# Reading a minibinder's interface with C11orf68

A methionine at the end of a helix stands out in this site on human C11orf68 (UPF0696 protein), where side chains from two helices of an 85-residue minibinder gather around it. Every complex described here is modelled, and every binding outcome is a prediction from those models, not a measurement.

Target sequence: EDGFTAEHLAAEAMAADMDPWLVFDARTTPATELDAWLAKYPPSQVTRYGDPGSPNSEPVGWIAVYGQGYSPNSGDVQGLQAAWEALQTSGRPITPGTLRQLAITHHVLSGKWLMHLAPGFKLDHAWAGIARAVVEGQLQVAKVSPRAKEGGRQVICVYTDDFTDRLGVLEADSAIRAAGIKCLLTYKPDVYTYLGIYRANRWHLCPTLYESRFQLGGSARGSRVLDRANNVELT

Starting binder: SPEEIREEIEELLEKAEELLEEAEKLFKEGVDPRKARELLMEVFKLLWEALRLAEKLGNRELLERAWELIRRAWQLLLKMRELLK

Folding the sequences together gives this model.
Amino acid sequence: EDGFTAEHLAAEAMAADMDPWLVFDARTTPATELDAWLAKYPPSQVTRYGDPGSPNSEPVGWIAVYGQGYSPNSGDVQGLQAAWEALQTSGRPITPGTLRQLAITHHVLSGKWLMHLAPGFKLDHAWAGIARAVVEGQLQVAKVSPRAKEGGRQVICVYTDDFTDRLGVLEADSAIRAAGIKCLLTYKPDVYTYLGIYRANRWHLCPTLYESRFQLGGSARGSRVLDRANNVELT
Amino acid sequence: SPEEIREEIEELLEKAEELLEEAEKLFKEGVDPRKARELLMEVFKLLWEALRLAEKLGNRELLERAWELIRRAWQLLLKMRELLK
Repeated sequence: EDGFTAEHLAAEAMAADMDPWLVFDARTTPATELDAWLAKYPPSQVTRYGDPGSPNSEPVGWIAVYGQGYSPNSGDVQGLQAAWEALQTSGRPITPGTLRQLAITHHVLSGKWLMHLAPGFKLDHAWAGIARAVVEGQLQVAKVSPRAKEGGRQVICVYTDDFTDRLGVLEADSAIRAAGIKCLLTYKPDVYTYLGIYRANRWHLCPTLYESRFQLGGSARGSRVLDRANNVELT
Repeated sequence: SPEEIREEIEELLEKAEELLEEAEKLFKEGVDPRKARELLMEVFKLLWEALRLAEKLGNRELLERAWELIRRAWQLLLKMRELLK
């Protein structure tokens, strides 16, 4: 049984952060160029290491779209890491409140809605919808993994700037649904990602805060959102 | 057999620790950061297999050893990301 798949993918995702990214930046690029860019770099064809026949000749860690309002600020990640290490050796209890406070103190507040899709038309179509929503201002920033050599599912990450702002997180979910996305979405704060806290962790923390399911038969904006920590439906 | 599984876990952990020490050395020296990252990704592969086997065996000591090495490996990975991004 491979119960550590999330951990494997997380380490590979962190390594990918360190390679070049293919970026459409609405702050410096006219929106009219987006469709051509999407056609040139479909995520199902951009390869992680620049395989022959792909549109890229060099490694690509991520394909990303930055909205006009995007302001990069990852916070005090080094201070976060140091405080986390000190806390682990202190003997003090580690709870979800502990992680929330660390994130606030070090201003590492971003988080993301995640969706996993197989390579092909569905992935490329979903990415195009998300990218347009970012350029049009309904979402702030998104990225998608390139195609891995062995195949398998790829991930689209749609970021929000403050996981403690529940309304903002829910508004992003609504914007994703308005872009026509019907698959399962899960929401994870970046603080858990940076500290390497995944499903199988020593503290029984739940790194997935929310789960969003498309609501069949309703408007395209309808979804059911579950608070995973408290097992409470929000919508 | 349980004894064969234990030996396999110990071999994986020993190799992972060896590679992690080399990755830490290369990172500290600043000589070959791409090689350090490659070693670290191999460390994670070994440790995930060791964890899988240790859970199957139910051996708490081996699980704790694997988790400690994972913690060290993750610390290094995050430091690399913050320096190289």

That methionine is target M18. Binder helices 2 and 3 form the interface, and each step edits the current lead, the best binder so far.

## E7K, E14K and M80L

E7K, E14K and M80L would impair recognition of the target: true? Not true; predicted recognition improves, and this becomes the current lead.

Binder positions 7 and 14, on helix 1, make no lasting target contact with either charge. On helix 3, leucine 80 rests against target M18 as methionine did, while binder L77 and R34 gain contacts with M18. A snugger fit there may help, but the edits share the credit.

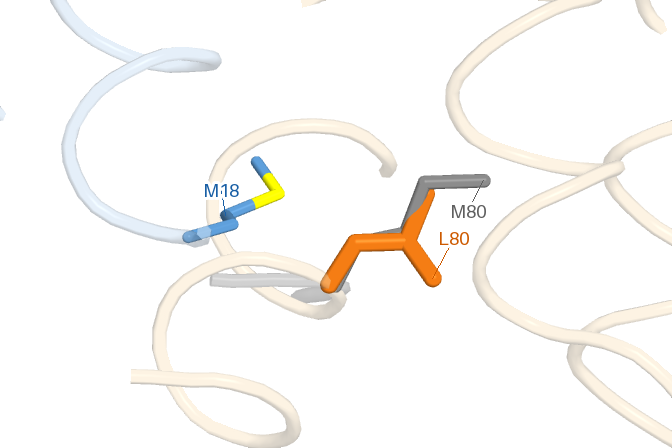
M80L beside target M18, with the old side chain gray, the new one orange and the target residue blue. The close-ups each come from a single predicted structure, whose polar contacts are dashed; the discussion ignores those that don't recur across predictions.

## L26K and K79R

Are L26K and K79R positive, negative or null for affinity? Null, the prediction says, so neither is kept.

Binder position 26, on helix 1, stays out of the interface. At 79, on helix 3, either positive side chain only grazes target Q81, which may explain the indifference.

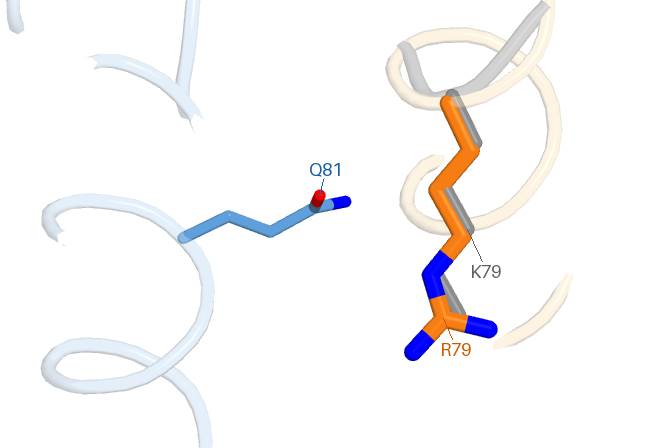
K79R beside target Q81.

## K7E, K14E and E64S

Does a variant with K7E, K14E and E64S lose or gain affinity? It loses predicted affinity and is set aside.

The helix 1 reversals alter no direct contact. Binder E64, on helix 3, forms a salt bridge with target R202 that short, neutral serine cannot replace, a plausible source of the loss.

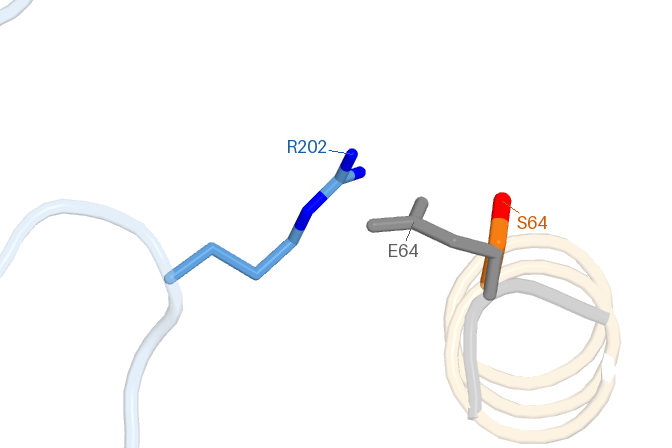
E64S beside target R202.

## K7E, K14E and L51F

Is it true that K7E, K14E and L51F would impair recognition? True, and severely in the model; the current lead stands.

Binder L51, on helix 2, lies against target F4. Phenylalanine fails to hold that contact, and binder W48 loses F4 too. The bulkier ring may fit poorly, though the helix 1 reversals accompany it.

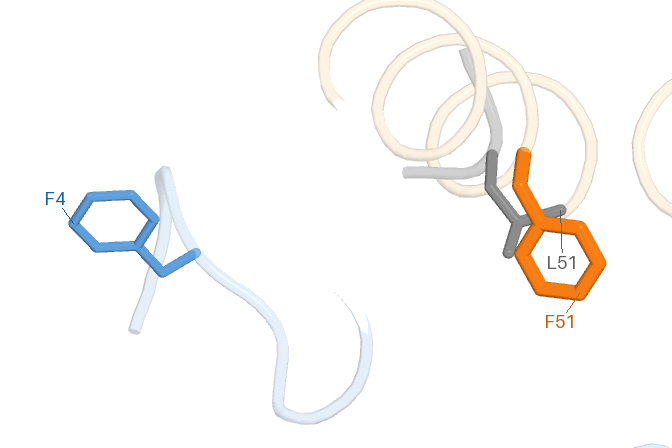
L51F beside target F4.

## K7E, K14E and K79M

How would you rate K7E, K14E and K79M for affinity? Most likely null, by the prediction, and none is carried forward.

Methionine 79 brushes target Q81 as lightly as lysine does, so the charge here seems dispensable. The helix 1 reversals again contact nothing steadily.

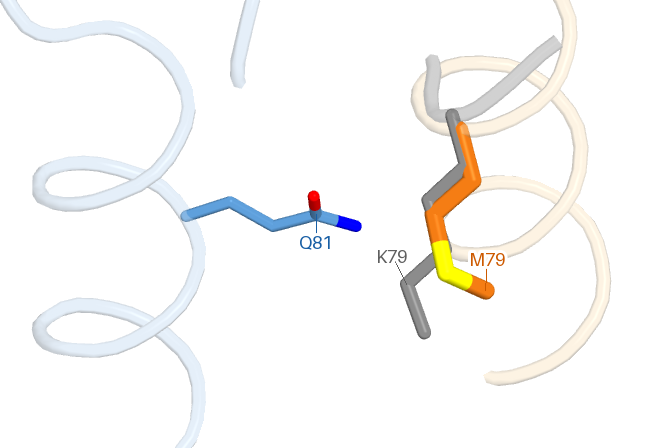
K79M beside target Q81.

## K7E, K14E and E38M

Can you tell whether K7E, K14E and E38M bring a gain or a loss? Neither is predicted, so the current lead stays.

Binder position 38, on helix 2, has no stable target partner before or after. The helix 1 reversals have now appeared twice without a net cost, which points toward M80L, E64S and L51F as the influential edits in their steps.

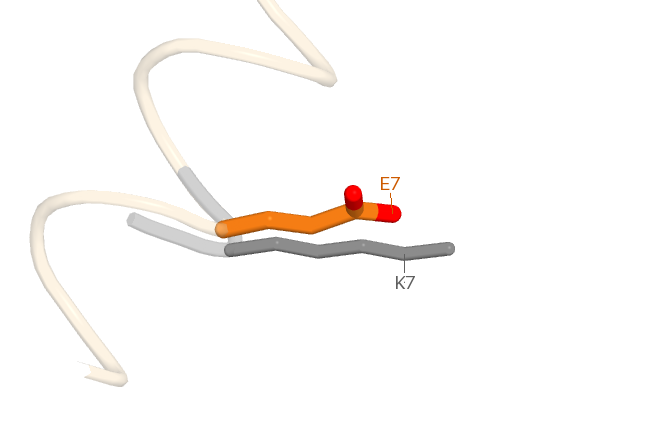
K7E, with no target residue near enough to draw.

## L84V

Would L84V impair recognition? No; modelled recognition improves, and valine joins the current lead.

Near the end of helix 3, both side chains touch target M18. Binder L77 and R81 actually lose contacts, so although this edit stands alone, the contacts do not explain its benefit.

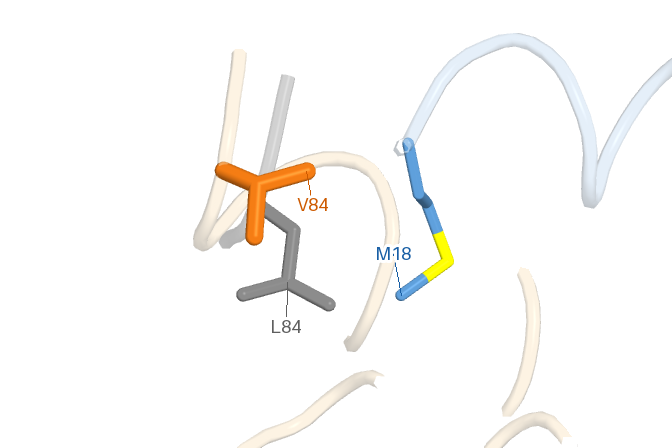
L84V beside target M18.

## Q75M and K79R

Positive, negative or null: what do Q75M and K79R do for affinity? The computed effect is null, and both are dropped.

On helix 3, binder Q75 leans on target Q81; methionine instead makes a backbone hydrogen bond to it and touches target E85. Binder R79 only skims both. Contacts elsewhere come and go, apparently an even trade.

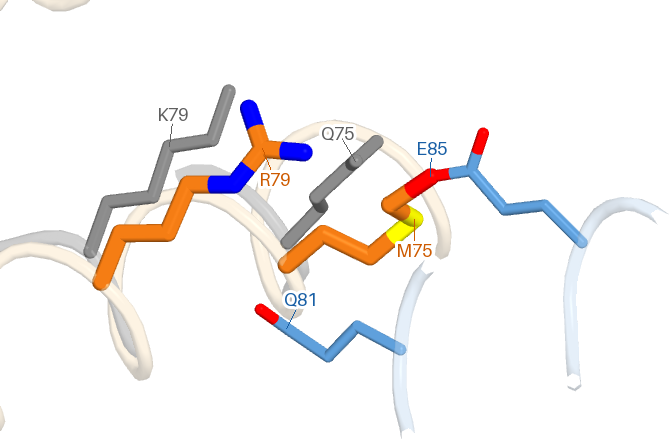
Q75M and K79R beside target Q81 and E85.

## L19K, K79R and V84L

With L19K, K79R and V84L, does affinity rise or fall? It is predicted to fall slightly, so the current lead holds.

Binder position 19, on helix 1, has no steady target contact, and R79 just reaches target Q81. Leucine 84 still meets target M18. The dip fits the earlier preference for valine, without isolating it.

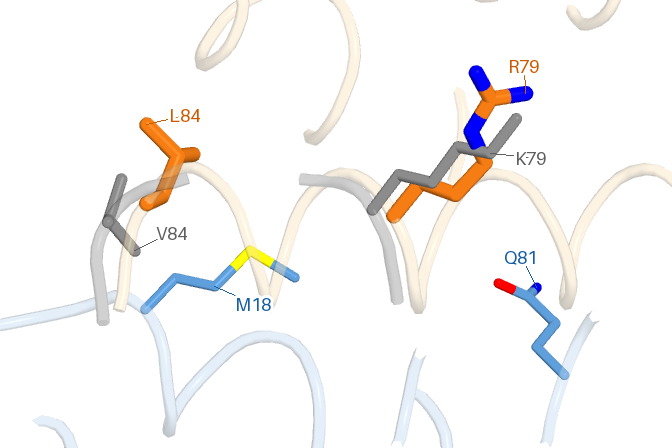
V84L and K79R beside target M18 and Q81.

## Q75H

Q75H would impair recognition: true or false? False; predicted recognition stays steady, and glutamine is retained.

Histidine keeps the contact with target Q81 and adds a hydrogen bond, while binder L78 loses touch with target Y194. An extra hydrogen bond need not improve a design.

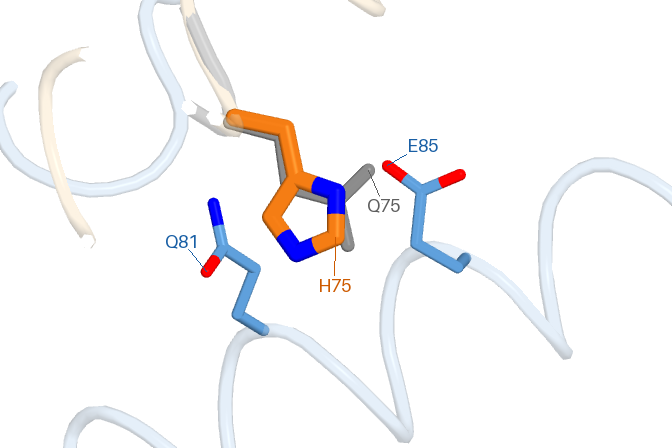
Q75H beside target Q81 and E85.

## R37H and W74M

How do R37H and W74M rate for affinity? Strongly negative in the prediction, and both are discarded.

Binder R37, on helix 2, forms a salt bridge with target D19 and hydrogen-bonds to the backbone of target A15. Binder W74, on helix 3, nestles among target A10, A11, M14, G196 and Y198 and bonds to the Y194 backbone. Histidine lacks arginine's reach, and methionine lacks tryptophan's ring and donor. Either could matter, but the variant cannot be placed reliably, so its contacts are unknown.

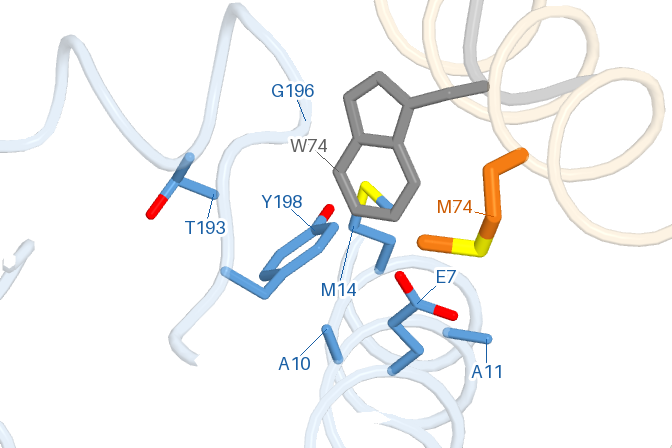
W74M among target residues including A10, A11, M14, G196 and Y198.

## K45L, E64D and R71Q

Does the binder lose or gain affinity with K45L, E64D and R71Q? It gains a great deal of predicted affinity and becomes the current lead.

On helix 2, leucine 45 meets target H8, where lysine had no stable partner. Aspartate 64 turns what had become a glancing contact with target R202 into a salt bridge. Glutamine 71 gives up arginine's salt bridge with target E85, but hydrogen-bonds to target W84 and the L195 backbone and lies against W203. Each could contribute; none is tested alone.

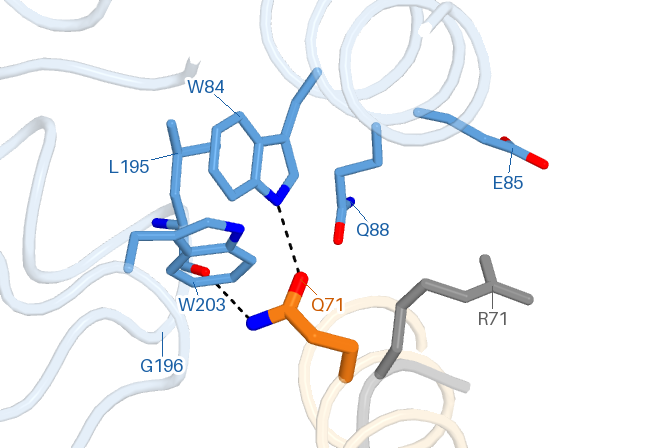
R71Q among target residues including W84, E85, L195 and W203.

## E68Q, R81W and E82Y

Would you agree that E68Q, R81W and E82Y impair recognition? They do, by a large computed margin, and are not kept.

Along helix 3, position 68 still only grazes target R202. Tryptophan 81 retains arginine's neighbours but replaces the salt bridge to target D17 with a hydrogen bond. Tyrosine 82 adds bonds to the backbone of target V77 and Q78. Binder D64 also loses its salt bridge, so lost charge pairing may outweigh the additions.

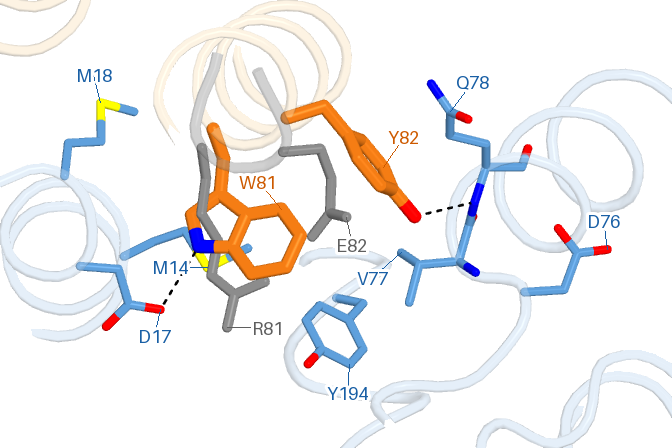
R81W and E82Y near target residues including M14, D17, V77, Q78 and Y194.

## R37Y, M41N and L51M

Are R37Y, M41N and L51M positive, negative or null for affinity? Sharply negative, the model predicts, so the current lead remains.

All lie on helix 2. Beforehand, binder R37 pairs with target D19, M41 covers target A11, E12 and A15, and L51 meets target F4. Removing a charge and making a nonpolar contact polar could both hurt, but no dependable arrangement of the complex emerges to show how.

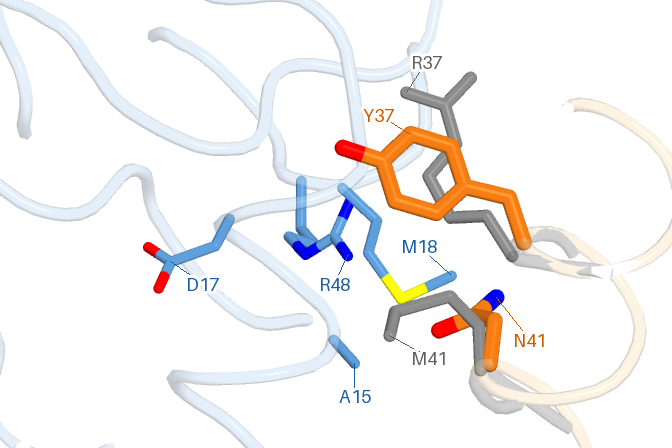
R37Y and M41N near target A15, D17, M18 and R48, with the old binder laid onto the new pose.

## What C11orf68 wants from a binder

The best design carries E7K, E14K, K45L, E64D, R71Q, M80L and L84V. It is predicted to be far better than the start, with a confidently modelled interface.

Final binder: SPEEIRKEIEELLKKAEELLEEAEKLFKEGVDPRKARELLMEVFLLLWEALRLAEKLGNRELLDRAWELIQRAWQLLLKLRELVK

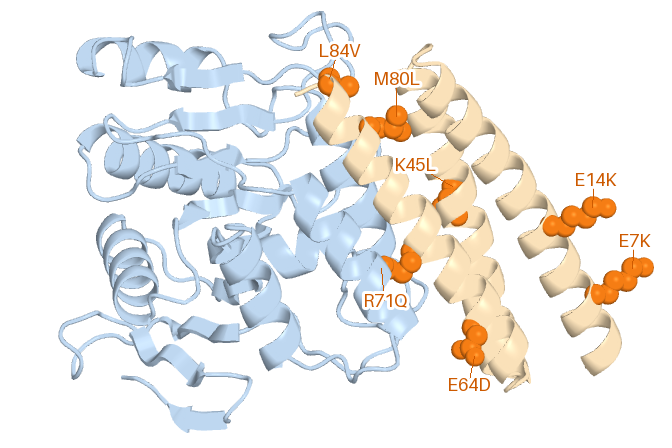
The final complex, with the target pale blue, the binder pale orange and side chains that differ from the start as orange spheres.

The predictions favor a nonpolar core: binder W74 between the target's A10–M14 stretch and its G196–Y198 loop, M41 over target A11 and A15, and L45, W48 and L51 along target H8 and F4. Beside target M18, they favor valine at 84 and probably leucine at 80.

Around that core, they favor binder arginines at 37 and 81 for target D19 and D17, an acid at 64 for target R202, and a hydrogen-bonding glutamine at 71, although this evidence comes from grouped edits. Binder positions 38, 75 and 79 tolerate the replacements tried. The models caution against removing the salt bridges at 37, 64 and 81, shrinking W74, making position 41 polar, or introducing aromatic bulk at 51, 81 and 82.